Side-chain replacements in an antibody against a Sel1 repeat protein

The target is a Sel1 domain protein from Candidatus Methanomassiliicoccus intestinalis, and the sequence used may be just one domain of it. The site spans several helices and their connecting loops, with leucines and aromatic rings lying beside acidic side chains.

Target sequence: MNFEELVKAAEEGDMNAGTTLGIMYLSGDEIAQDFEMALKYILPAAESGNEEAMFYLGGMFLNGMGVEADVAKAIEYFTIAAKAGYDSAQLLLGLAYLEGEGVEKNLETAEMWLTAAAEQGNEDAAFELENLKSLK

Starting antibody Fv: VH: QVQLVQSGAEVKKPGASVKVSCKVSGYDMSQDGNHWVRQAPGKGLEWMGGFPPPPNFPIYAQKFQGRVTMTEDTSTDTAYMELSSLRSEDTAVYYCATNPGLGRSPERPKPWGRGTLVTVSS VL: QSALTQPPSASGSPGQSVTISCTGTSSDILRRYGVSWYQQHPGKAPKLMIYEVSKRPSGVPDRFSGSKSGNTASLTVSGLQAEDEADYYCSSLAYIGGKFVFGTGTKVTVL

Residues marked HC or LC belong to the antibody's heavy or light chain, and unmarked residues belong to the target. Numbering runs sequentially along each chain. All structures and outcomes here are computed rather than measured, so real binding may differ.

The LC Ile96→Lys mutant is predicted to bind less tightly than the starting design. The isoleucine, in CDR-L3, rests against Leu95, Ala96 and Glu101. With lysine the model cannot place the antibody reliably, perhaps because this largely nonpolar spot suits a charge poorly.

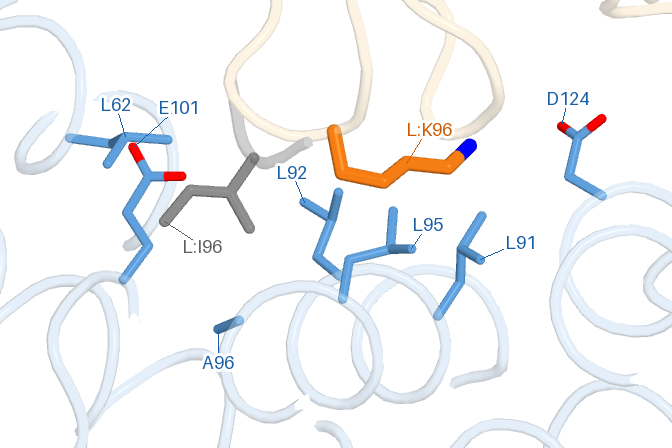
LC Ile96→Lys is overlaid on the earlier pose near Leu95, Ala96 and Glu101, with the old side chain gray, the new one orange and target residues blue. Each close-up shows one of several predicted models, with close polar atoms joined by dashes; only those that persist from model to model count as bonds in the text.

HC Pro54→Ile comes out as a neutral change in the prediction. This CDR-H2 proline only grazes Leu91 and Asp124, whereas isoleucine settles against Leu91 and Leu92. The added hydrophobic contact brings no clear benefit, and the starting design stays.

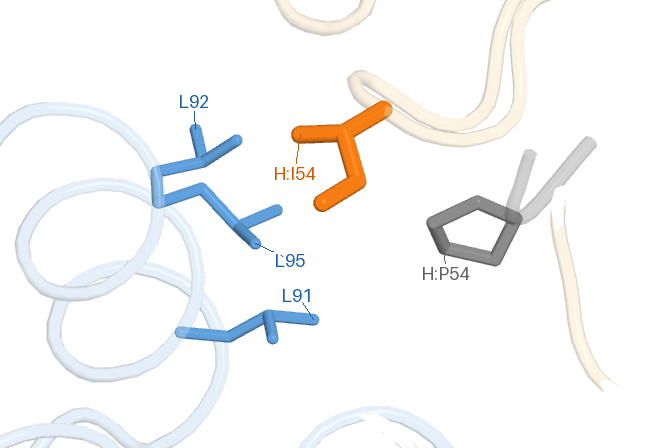
HC Pro54→Ile is shown beside Leu91, Leu92 and Leu95.

With HC Pro54→Ile + HC Arg104→Asn, predicted binding is again level with the start. The isoleucine lies against Phe55, Leu91 and Leu92. In CDR-H3, asparagine gives up the arginine's salt bridges to Glu123 and Asp124, while LC Tyr33 gains a hydrogen bond to Glu128. Either those bridges matter little or the gains offset them.

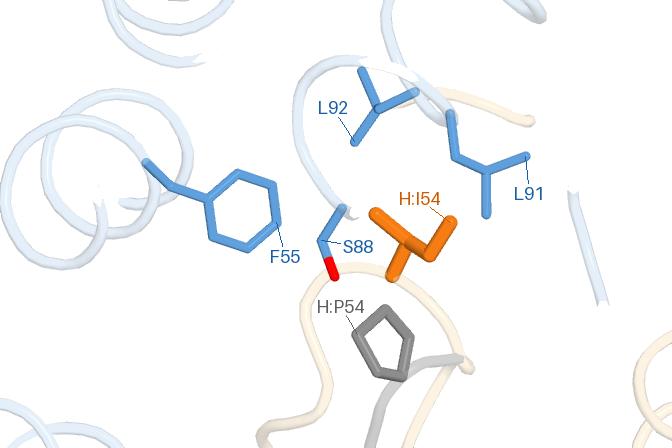
HC Pro54→Ile is shown with Phe55, Ser88, Leu91 and Leu92.

By the model's reckoning, LC Arg32→Leu + LC Lys99→Ser is a weaker binder than the start. The CDR-L1 arginine touches Leu135, the CDR-L3 lysine has no lasting contact, and the mutant has no dependable pose. Removing positive charge near an acidic surface may hurt, but the replacements cannot be judged separately.

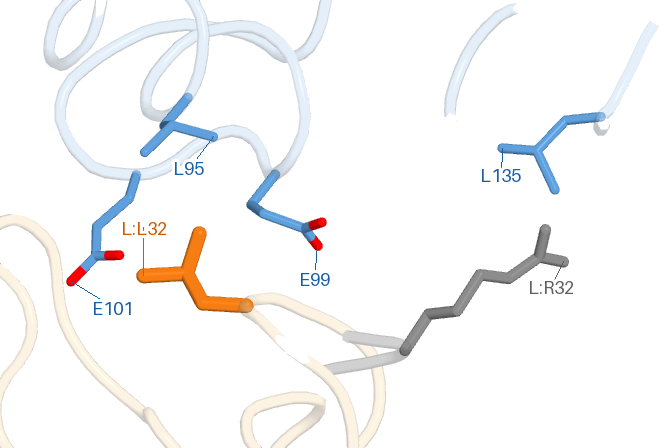
LC Arg32→Leu is overlaid on the earlier pose with Leu95, Glu99, Glu101 and Leu135.

The HC Pro55→Phe mutant is predicted to bind far more tightly than the start. The proline makes no consistent contact, but the new ring nestles among the target's Phe55, Tyr56, Gly59, Phe78 and Leu92. It probably fills a vacant hydrophobic pocket, shielding aromatic surface from water. This becomes the best design so far.

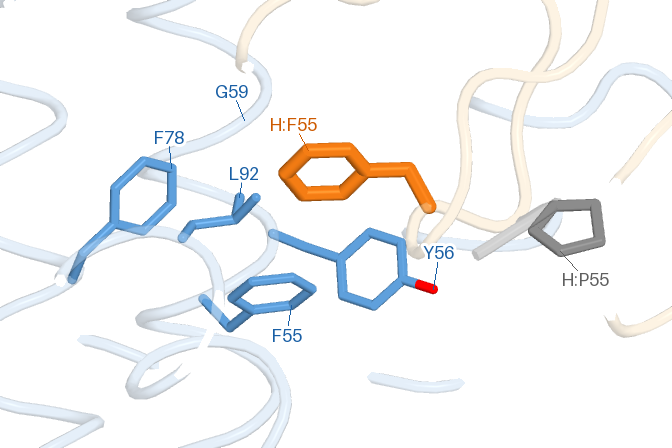
HC Pro55→Phe is shown among the target's Phe55, Tyr56, Gly59, Phe78 and Leu92.

HC Leu102→Arg + HC Pro106→Arg + LC Arg31→Lys is a predicted improvement on that design. In CDR-H3, HC Arg102 trades the leucine's contact with Asp124 for salt bridges to Glu99 and Glu128. HC Arg106 keeps the proline's contact with Phe127 and also pairs with Glu128. LC Lys31 loses the arginine's bridge to Glu101. Better charge matching is a plausible explanation, though no replacement is tested alone. All three are carried forward.

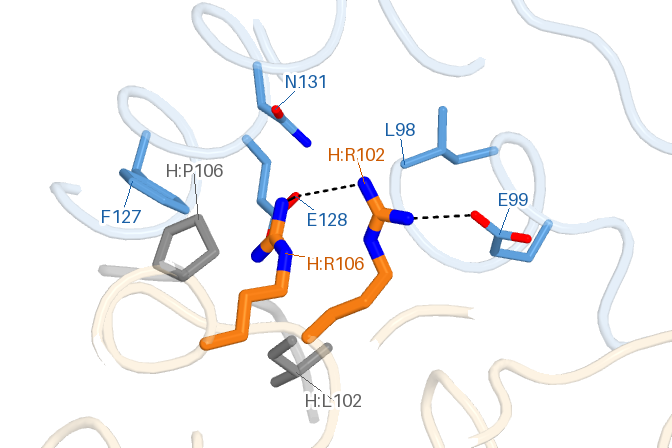
HC Leu102→Arg and HC Pro106→Arg are shown near Glu99, Phe127 and Glu128.

With HC Asn56→His + HC Pro58→Ile, the antibody likely binds far more weakly than the best design so far. Histidine preserves the backbone hydrogen bond to Tyr56. Isoleucine, however, leaves the proline's place against Ser27 and merely brushes Gln33 and Met65. HC Pro54 also loses contact with Phe55 and Ser88, suggesting that CDR-H2 shifts.

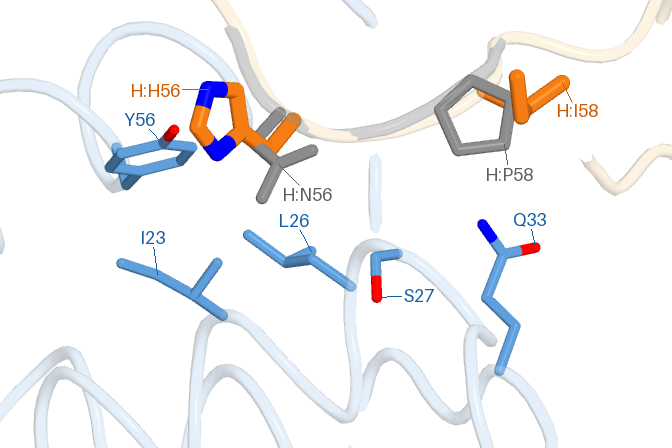
HC Asn56→His and HC Pro58→Ile are shown near Ser27, Gln33 and Tyr56.

The model rates HC Pro58→Glu a weaker binder than the best design so far. A backbone hydrogen bond to Gln33 takes the place of the Ser27 contact, and HC Pro54 again parts from Phe55. Both mutants lacking HC Pro58 lose ground, so its rigid ring may hold the loop in shape.

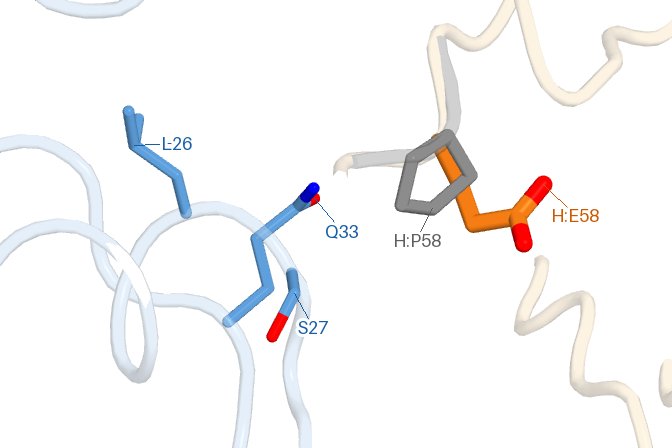
HC Pro58→Glu is shown with Leu26, Ser27 and Gln33.

The LC Tyr33→Arg mutant is expected to bind about as tightly as the best design so far. The CDR-L1 tyrosine leans on Glu101, while arginine lies against Glu99 and makes a backbone hydrogen bond to it. HC Arg104 meanwhile loses its bridge to Asp124. The exchange looks even and is not kept.

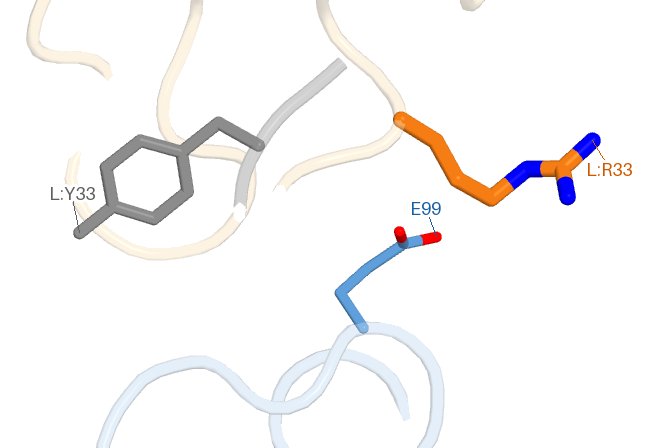
LC Tyr33→Arg is shown beside Glu99.

HC Pro54→Gly + LC Gly97→Val is a predicted setback. The proline now sits against Phe55, Ser88, Leu91 and Leu92, and glycine keeps only faint contact there. Valine, in CDR-L3, turns a glancing contact with Leu62 into a firm one, but HC Arg106 loses its bridge to Glu128. Lost packing and a looser CDR-H2 could be responsible, although the valine may contribute.

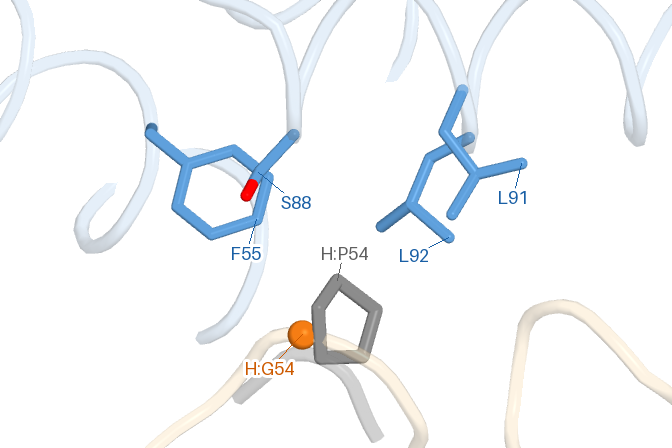
HC Pro54→Gly is shown with Phe55, Ser88, Leu91 and Leu92.

With HC Pro54→Ile + LC Gly97→Arg, predicted binding rises above the best design so far. Isoleucine retains only Leu92 of the proline's partners. Where glycine hardly reached the target, arginine lies against Leu62 and makes a backbone hydrogen bond to Glu101. HC Arg102 now pairs with Asp124, and LC Lys31 bonds to the Gly100 backbone. The isoleucine's earlier neutrality points toward the arginine, but that was in a different background, so credit remains uncertain. Both are carried forward.

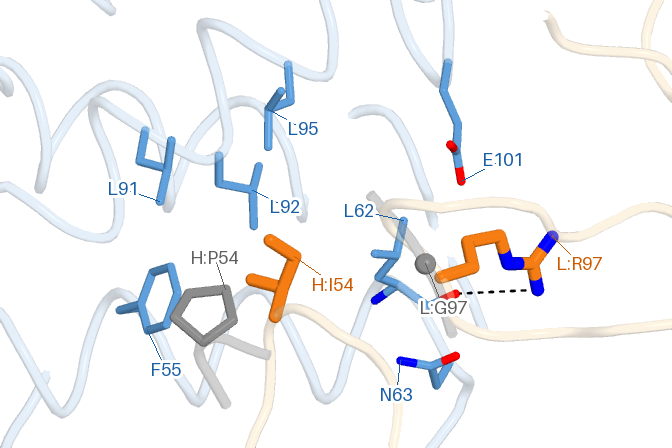
HC Pro54→Ile and LC Gly97→Arg are shown with Leu62, Leu92 and Glu101.

According to the model, LC Tyr33→Lys binds more weakly than this design. Here the tyrosine contacts Leu98, Glu99 and Glu128, with hydrogen bonds to both glutamates. Lysine keeps only the Glu99 interactions. Arginine may have been tolerated earlier because the tyrosine then had less to lose.

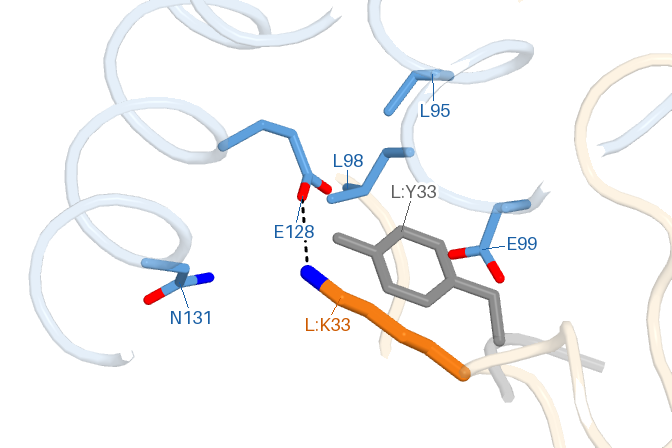
LC Tyr33→Lys is shown near Leu98, Glu99 and Glu128.

The HC Asn56→Asp + LC Ile96→Val mutant is predicted to bind about as tightly as the best design so far. Aspartate, like asparagine, only skims Ser27 and Tyr56. Valine preserves the contacts with Leu92, Leu95, Ala96 and Glu101, including the backbone hydrogen bond to Glu101. A smaller branched hydrophobe seems adequate, but neither replacement is kept.

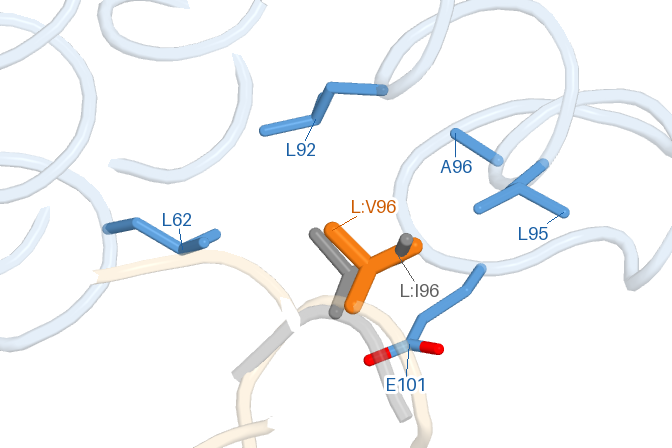
LC Ile96→Val is shown with Leu92, Leu95, Ala96 and Glu101.

LC Tyr95→Arg is a setback in the prediction. The CDR-L3 tyrosine rests on Leu95 and makes a backbone hydrogen bond to Glu101. Arginine keeps Leu95 and adds salt bridges to Glu99 and Glu128, but the Glu101 bond disappears, and LC Tyr33 loses its Leu98 contact and Glu99 bond. The new charge pairs apparently do not repay this disruption.

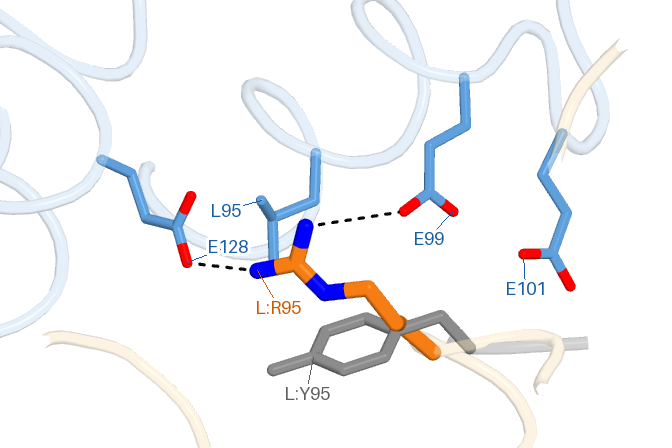
LC Tyr95→Arg is shown with Leu95, Glu99, Glu101 and Glu128.

With HC Ser30→Thr + HC Gly101→Arg + LC Ile96→Val, the antibody likely falls far below the best design so far. Neither heavy-chain position, in CDR-H1 and CDR-H3 respectively, holds a contact before or after. The valine, tolerated earlier, keeps its packing but loses the Glu101 hydrogen bond. The contacts do not explain so large a drop, though CDR-H3 may need the glycine's flexibility.

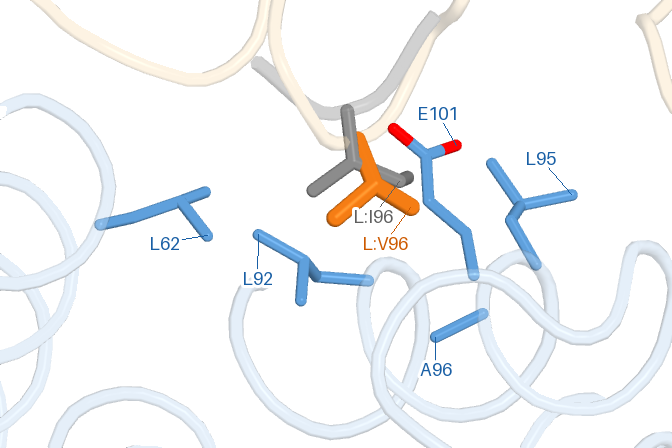
LC Ile96→Val is shown among Leu62, Leu92, Leu95, Ala96 and Glu101.

The model makes HC Phe57→Thr + HC Gly101→Arg + LC Tyr95→Arg a far weaker binder than the best design so far. The CDR-H2 phenylalanine covers Leu26, Tyr56, Gly59 and Met65, whereas threonine reaches only Leu26 and Ser27. HC Arg101 again finds no partner, and LC Arg95 exchanges the tyrosine's contacts for bridges to Glu99 and Glu128. That replacement is unfavorable alone, and the other two may deepen the loss.

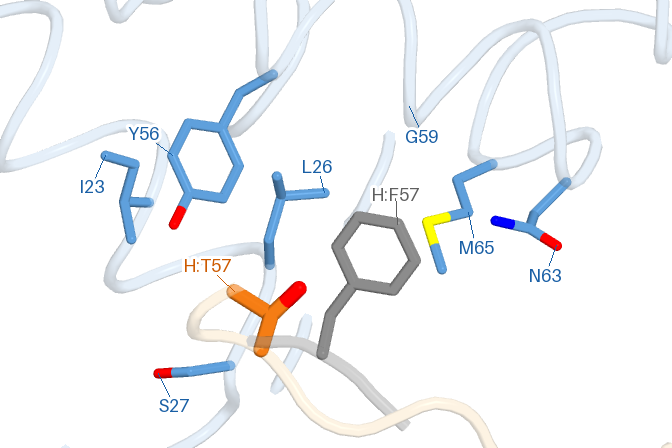
HC Phe57→Thr is shown near Leu26, Ser27, Tyr56, Gly59 and Met65.

The best design overall carries HC Pro54→Ile + HC Pro55→Phe + HC Leu102→Arg + HC Pro106→Arg + LC Arg31→Lys + LC Gly97→Arg. It is predicted to bind far better than the start, with a confidently modelled interface.

Final sequence: VH: QVQLVQSGAEVKKPGASVKVSCKVSGYDMSQDGNHWVRQAPGKGLEWMGGFPPIFNFPIYAQKFQGRVTMTEDTSTDTAYMELSSLRSEDTAVYYCATNPGRGRSRERPKPWGRGTLVTVSS VL: QSALTQPPSASGSPGQSVTISCTGTSSDILKRYGVSWYQQHPGKAPKLMIYEVSKRPSGVPDRFSGSKSGNTASLTVSGLQAEDEADYYCSSLAYIRGKFVFGTGTKVTVL

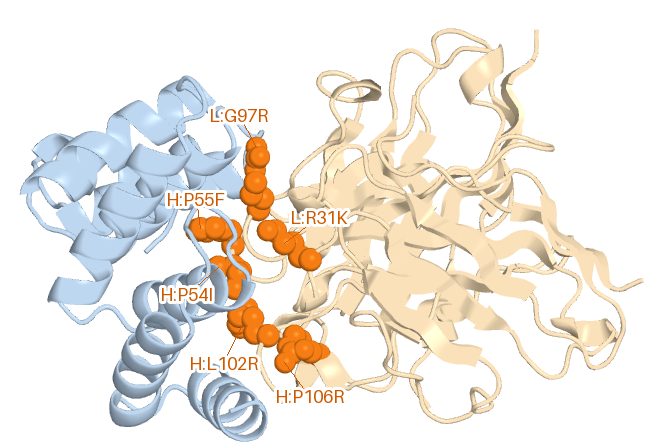
The whole final complex is shown with the target pale blue, the antibody pale orange and the side chains that differ from the start as orange spheres.

The predictions most clearly favor an aromatic ring at HC 55, filling the pocket between Tyr56, Phe78 and Leu92, with HC Phe57 and HC Pro58 retained beside it. They favor a branched hydrophobe at LC 96 against Leu95 and Ala96, and tyrosines at LC 33 and LC 95 that combine packing with hydrogen bonds. Arginines at HC 102 and HC 106 suit Asp124 and Glu128, and one at LC 97 suits Leu62 and Glu101, although each is supported only in combination.

Positive charge is not favored everywhere on this acidic target. The predictions argue against lysine at LC 96 or LC 33, arginine at LC 95 and replacing HC Pro58. Less certainly, they also disfavor glycine at HC 54, arginine at HC 101 and removing LC Arg32 and LC Lys99 together.